User: The target is a bacterial carboxymuconolactone decarboxylase-like domain-containing protein, and the binder is a 70-residue minibinder.

Target sequence: MVQFTVHDETTAPEEARPQLEGGKRRLGFVSTLNGVMAESPELLAGYNALAEQFGKSSLSGPSKHVVWITTSVVNGCEYCVAAHSTIALKSGVDEETVQALRAGKPVSDNALEAVRRFTERVVTDRGWVDDQEVEEFLAAGHTRRQVLDVILGVGMKTLSNYTNHIAHTPLDPAWQAQEWKRDTVS

Starting design: MSAREQIEDIIEIIYFGLDFAEDMLKLLKKAAKKGDDENAAKAIEMLPQNRETIAELVEELKELIKEEAQ

Structure prediction before any mutation:
């Protein structure tokens, strides 16, 4: 198995250290994911830039968590589902919603379900979403801007999902309570 | 973003960090009871980072509150 270093602020390339500090500010610690990404300062910087812009996007707070978890479930990223389940719960997303997302099942809130379904289609079909599905997303009370905001969030999570698949990123202690196995999604 | 909004955002990040610190203490307690040295070491390593981040955020709050009072 090819091994990747889990960097910290002392081992990382100098160019990556400011970006590790930025991630640490958001989480309170340097995540194992950011530590792995730091081997490529450009990957880490790009990931953080997408995260910053997605955070500013017009999607509601709960919708952003739906995009992050749904993308990660569809891509089978055990690390990201565990991390984003934890973050969503701490951010006030109800447990029923988080569990439905982890299982790949509809959520009860109609506006959030529209985000879940649309995100699932974008990821599954590699962006080849038919016009009717876009129309249904809009009809659920979302905007054309929010169609593009979902794409932004999918792009962000694809960077971390692929990193974790290739690098076999170890699960942080902070995420262990929400551990998730891809074989649980039928 | 207004200074009031910035203060509120920083307070929420601090709450998030305190919640993680509590989780890490719970993990440490379980790991110590089971003799799980690896998870205990990981939990202990995270706590100093968390403390440092909270201290920095509190300094930012002090500056924002000072500026708002002027």
């Amino acid at each position: 198995m090819v091994q990747f270093t889990v960097h910290d602020e002392t081992t990382a390339p100098e160019e990556a250290r400011p970006q590790l500090e930025g991630g640490k500010r958001r989480l309170g610690f340097v995540s194992t994911l950011n530590g792995v990404m730091a081997e490529s300062p450009e990957l880490l910087a790009g990931y953080n830039a997408l995260a910053e812009q997605f955070g500013k996007s017009s999607l509601s707070g709960p919708s952003k968590h739906v995009v992050w978890i749904t993308t990660s479930v569809v891509n089978g990223c055990e690390y990201c589902v565990a991390a984003h389940s934890t973050i969503a719960l701490k951010s006030g997303v109800d447990e029923e919603t988080v569990q439905a997302l982890r299982a790949g099942k509809p959520v009860s809130d109609n506006a959030l379900e529209a985000v879940r379904r649309f995100t699932e289609r974008v990821v599954t079909d590699r962006g080849w979403v038919d016009d009717q599905e876009v129309e249904e997303f809009l009809a659920a009370g979302h905007t054309r801007r929010q169609v593009l905001d979902v794409i932004l969030g999918v792009g962000m999570k694809t960077l971390s999902n692929y990193t974790n698949h290739i690098a076999h990123t170890p699960l942080d202690p902070a995420w262990q309570a929400q551990e998730w196995k891809r074989d649980t999604v039928s | 973003m207004s200074a009031r909004e910035q203060i509120e955002d920083i307070i929420e990040i601090i709450y998030f960090g305190l919640d993680f610190a509590e989780d890490m203490l719970k993990l440490l307690k379980k790991a110590a009871k089971k003799g799980d040295d690896e998870n205990a070491a990981k939990a202990i390593e995270m706590l100093p980072q968390n403390r440092e981040t909270i201290a920095e955020l509190v300094e930012e709050l002090k500056e924002l509150i000072k500026e708002e009072a002027q």

How does the binder sit?

Expert: All structures and effects described here are computed, and none is measured. The binder presents two helices. On the first, Phe16 and Phe20 rest against the target's Lys90, which forms salt bridges with Asp19 and Asp23. Phe20 also reaches the target's Phe29, Ala174 and Trp175, while Met24 and Leu27 meet its Pro173. The second helix follows the target's stretch from Lys24 to Val30, with the binder's Glu52 and Glu60 pairing with Lys24 and Arg25.

User: What does F16Y/L57A do?

Expert: The modelled interface deteriorates sharply. The binder's Phe16 lies against the target's Ile87 and Lys90, and its Leu57 against Arg25, but the mutant has no reliable placement. An awkward hydroxyl or the loss of leucine's nonpolar surface could be responsible. The starting design remains the reference for comparison.

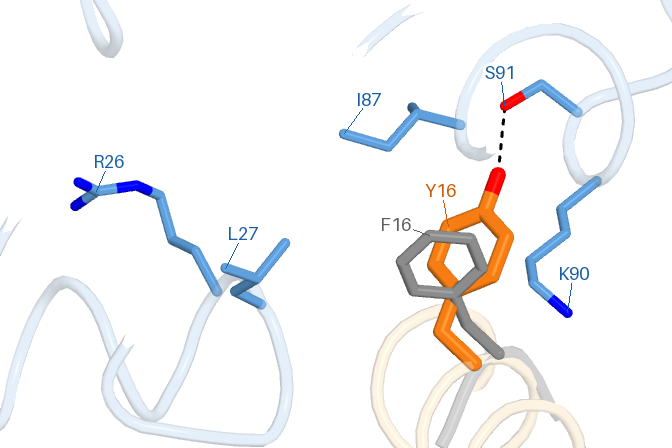
F16Y near the target's Ile87 and Lys90, with the old side chain gray, the new one orange and target residues blue. Here and below, any dashes link polar atoms that lie close in one sampled model; the text follows the consensus of the predictions, so the two can differ.

User: And F20L/L27V?

Expert: Predicted affinity rises, and this design becomes the reference. Leu20 keeps the target's Lys90 and Trp175 but gives up Phe29, Thr86 and Ala174. Val27 retains the target's Pro173 and adds Gln176. Nearby, the binder's Phe16 gains the target's Leu27, Met24 gains Phe29, and Met46 trades Ala174 for Asp172. Smaller side chains may let the helices settle differently, though neither mutation can be credited alone.

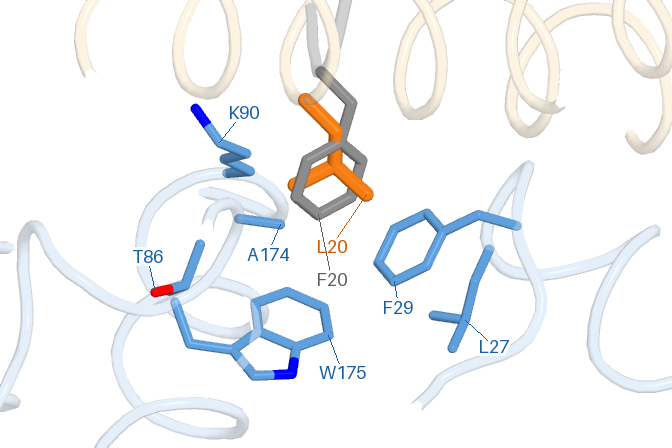
F20L among the target's Phe29, Thr86, Lys90, Ala174 and Trp175.

User: How does E52W fare?

Expert: It is disfavored by the calculation, so Glu52 stays. Tryptophan still touches the target's Lys24 but cannot form glutamate's salt bridge, and the binder's Phe16 loses the target's Leu27. Charge pairing seems to suit this lysine better than aromatic bulk.

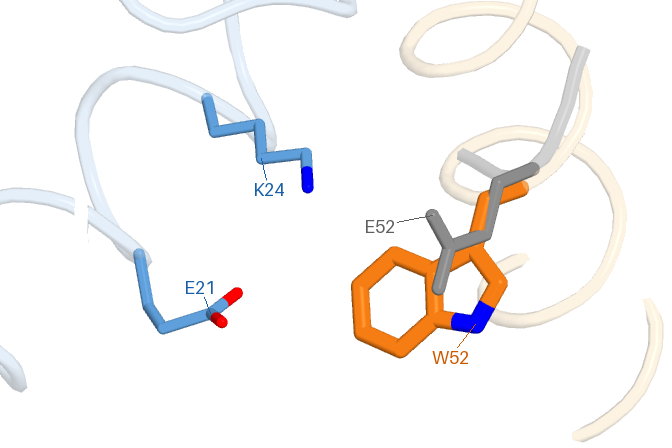
E52W beside the target's Glu21 and Lys24.

User: What about I13F/F16L?

Expert: This pair is expected to enhance affinity and is carried forward. Ile13 only grazes the target's Arg25 and Arg26, whereas Phe13 lies against both, plausibly because a flat ring suits arginine's planar end and carbon chain. Leu16 keeps the target's Lys90 while releasing Leu27 and Ile87. The binder's Leu20 also picks up the target's Phe29, and Asn50 settles against Gly28.

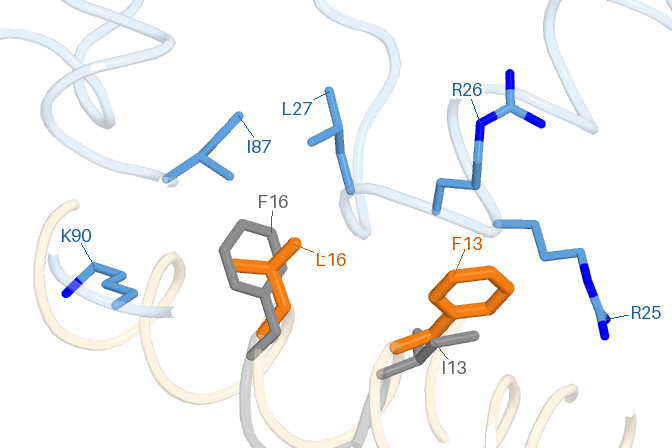
I13F/F16L with the target's Arg25, Arg26, Leu27, Ile87 and Lys90.

User: What happens with F13V/D19W?

Expert: Predicted affinity falls steeply, and the design is set aside. In the reference, Phe13 covers the target's Arg25 and Arg26, and Asp19 touches Lys90. The mutant cannot be positioned with confidence, so I can only suggest that valine is too short or tryptophan too bulky.

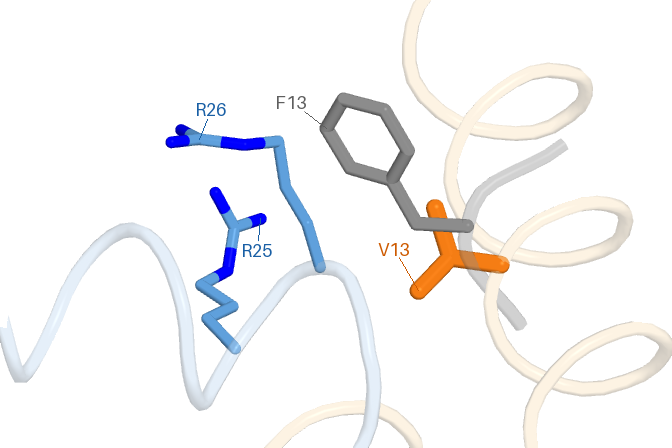
F13V next to the target's Arg25 and Arg26.

User: How about D19G/M46R?

Expert: Predicted affinity is lower, and the reference stands. Met46 contacts the target's Phe29, Asp172 and Pro173. Arg46 keeps Phe29, hydrogen bonds to Thr32 and forms a salt bridge with Asp172, but leaves Pro173. Gly19 hardly reaches the target's Lys90, the binder's Leu20 loses that lysine, and its Thr53 loses a hydrogen bond to the Gly28 backbone. These losses, perhaps with glycine loosening the helix, may outweigh the new polar contacts.

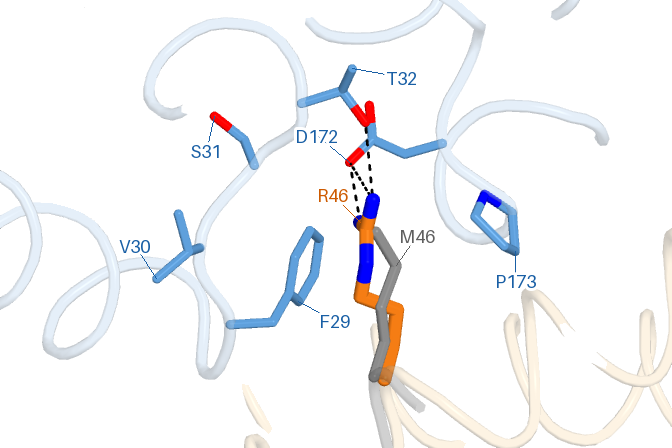
M46R among the target's Phe29, Thr32, Asp172 and Pro173.

User: What does N50V bring?

Expert: The modelled interface improves, and Val50 joins the reference. Like asparagine, it touches the target's Gly28 and keeps their backbone-to-backbone hydrogen bond, which needs no particular side chain. It also reaches the target's Phe29, although the binder's Leu20 loses that ring. A nonpolar group probably suits this spot better than an amide. The binder's Glu45 also no longer sits close to the target's like-charged Asp8.

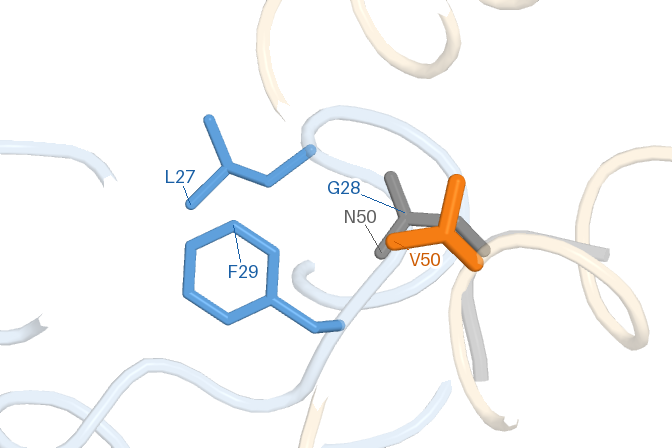
N50V beside the target's Leu27, Gly28 and Phe29.

User: And D23M/M46I?

Expert: The calculation strongly disfavors it, so neither mutation is kept. Asp23 forms a salt bridge with the target's Lys90, and Met46 spans Phe29, Asp172 and Pro173, but no dependable binding mode emerges for the mutant. Methionine cannot pair with lysine's charge, and branched isoleucine may fit poorly. Either could explain the result.

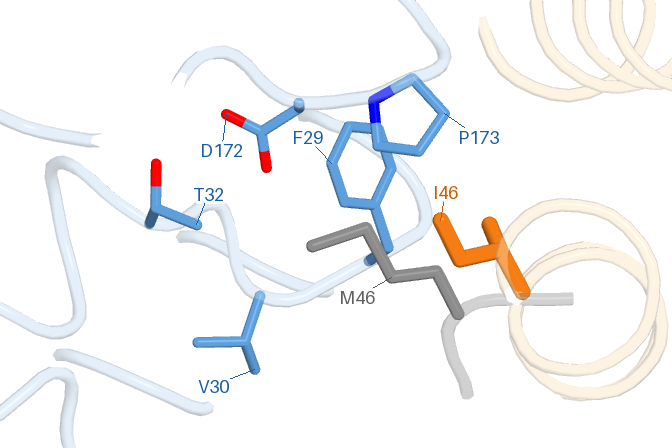
M46I near the target's Phe29, Asp172 and Pro173.

User: What is the effect of I10L/N39H?

Expert: It is expected to reduce affinity greatly and is dropped. Position 10 only brushes the target's Arg25 with either side chain. Asn39 hydrogen bonds to the target's Gln176, while His39 scarcely reaches it. That lost bond may contribute, but the contacts do not fully explain so large a decline.

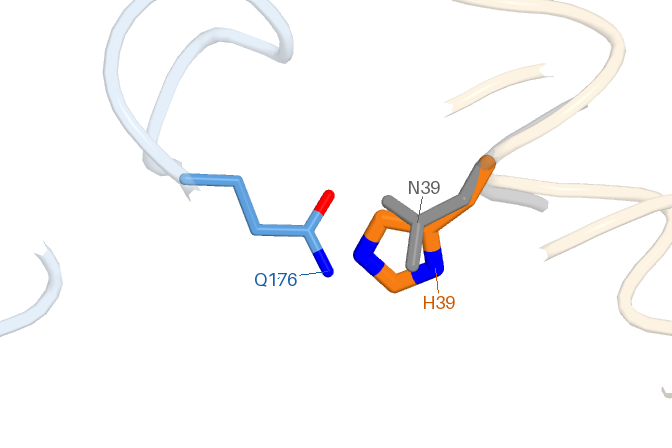
N39H beside the target's Gln176.

User: How does A43T/M46Y compare?

Expert: Predicted affinity is higher, making this the new reference. Thr43 rests against the target's Pro173, which alanine only skims. Tyr46 preserves methionine's contacts with the target's Phe29, Asp172 and Pro173 and adds a hydrogen bond to Asp172. A ring bearing a hydroxyl seems suited to this partly nonpolar, partly acidic patch, though threonine's share cannot be separated. The gain comes despite the binder's Gln49 losing the target's Lys24, and Val50 losing Phe29.

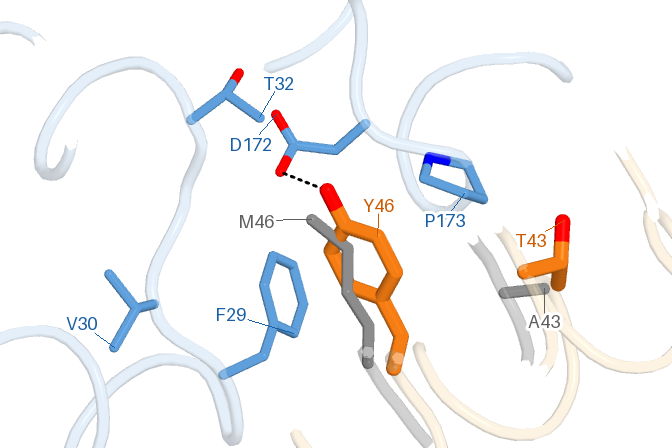
A43T/M46Y with the target's Phe29, Asp172 and Pro173.

User: What about L20I/E60Y?

Expert: Predicted affinity drops markedly, leaving the reference unchanged. There, Leu20 contacts the target's Lys90, Ala174 and Trp175, and Glu60 pairs with Arg25. The mutant's position is too uncertain to read contacts from. Tyrosine cannot supply that salt bridge, and isoleucine's branch near the backbone may alter the fit.

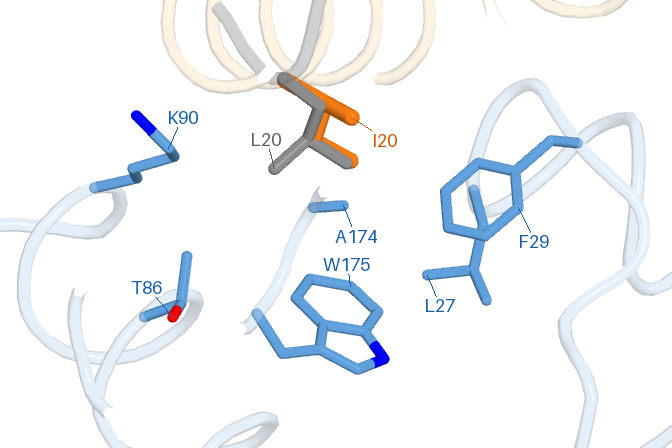
L20I among the target's Lys90, Ala174 and Trp175.

User: And F13H?

Expert: The modelled interface deteriorates, so Phe13 is retained. Histidine keeps the target's Arg26 but loses Arg25. This single mutation suggests that the larger, less polar phenyl ring is better at covering both arginines.

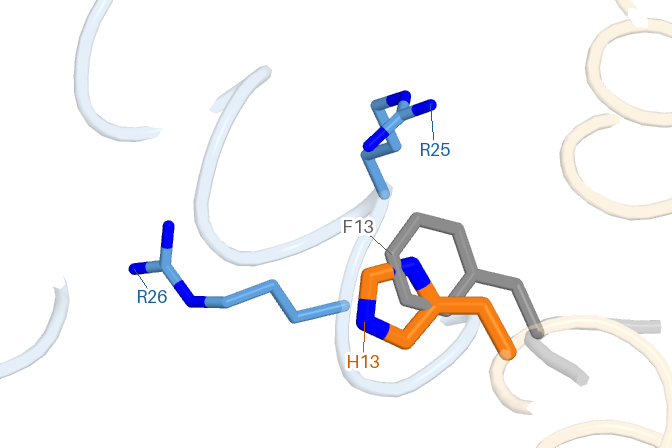
F13H beside the target's Arg25 and Arg26.

User: What does G17N do?

Expert: Predicted affinity is much lower, and Gly17 stays. Glycine lies at the edge of contact with the target's Leu27, and asparagine only grazes Leu27 and Gly28. Elsewhere, the binder's Met24, Val50 and Leu57 lose the target's Pro173, Gly28 and Arg25, respectively. Such scattered losses suggest that the added side chain nudges the binder out of place.

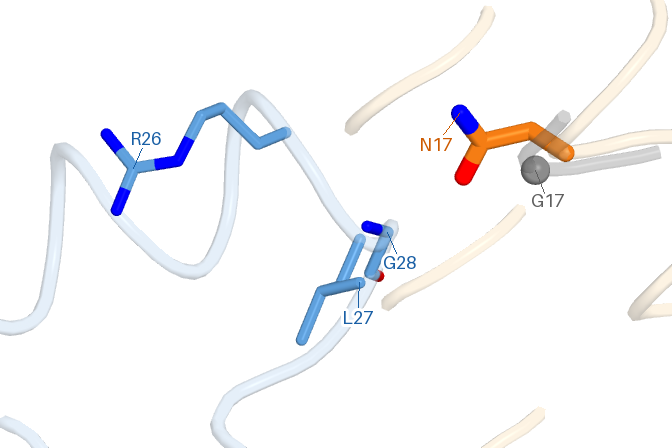
G17N near the target's Arg26, Leu27 and Gly28.

User: How about E12D?

Expert: Predicted affinity is essentially unchanged, and the reference keeps Glu12. Neither side chain has a lasting contact with the target, and the negative charge is preserved.

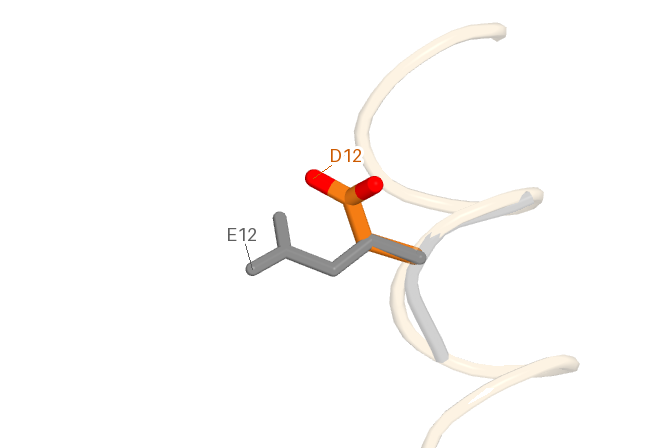
E12D, with no target residue close enough to be drawn.

User: And D9E/R51S?

Expert: The modelled interface holds about level, so the pair is not adopted. Neither binder position engages the target consistently before or after, which probably explains why even removing a charge matters little.

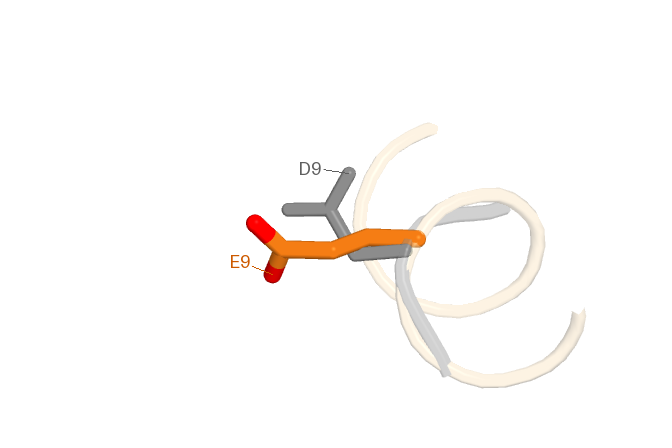
D9E, with no target residue near enough to show.

User: Which design is best overall?

Expert: The one carrying I13F/F16L/F20L/L27V/A43T/M46Y/N50V. Its predicted affinity is far higher than the starting design's, and its interface is modelled with confidence.

Final design: MSAREQIEDIIEFIYLGLDLAEDMLKVLKKAAKKGDDENAAKTIEYLPQVRETIAELVEELKELIKEEAQ

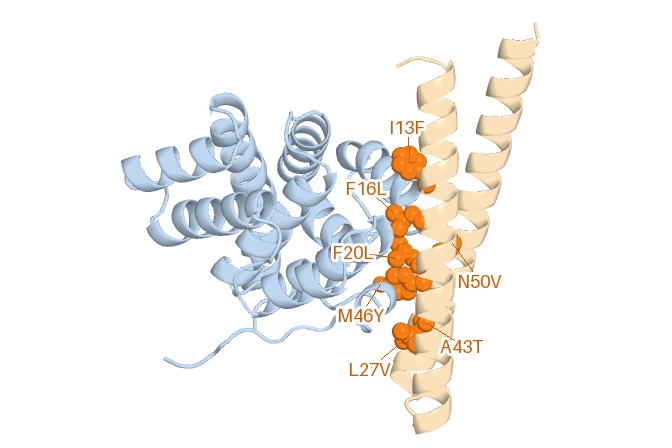
The final complex, with the target pale blue, the binder pale orange and side chains that differ from the start as orange spheres.

User: What does this target want from a binder?

Expert: The predictions favor nonpolar contacts supported by charge pairs. On the binder's first helix, that means phenylalanine at 13 against the target's Arg25 and Arg26, leucines at 16 and 20 by Lys90, and Met24 and Val27 by Pro173. On the second, they favor threonine at 43 by Pro173, tyrosine at 46 between Phe29 and Asp172, and valine at 50 by Gly28. The best design also keeps the binder's Asp23, Glu52 and Glu60 opposite the target's Lys90, Lys24 and Arg25, and its Asn39 bonded to Gln176.

Single mutations argue against histidine at binder position 13, asparagine in place of Gly17, and tryptophan in place of Glu52. Removing the acids at 23 or 60, or replacing Asn39, also looks risky, though that evidence comes only from paired mutations, as does most support for the favored residues. Positions 9, 12 and 51 appear tolerant of the substitutions tried.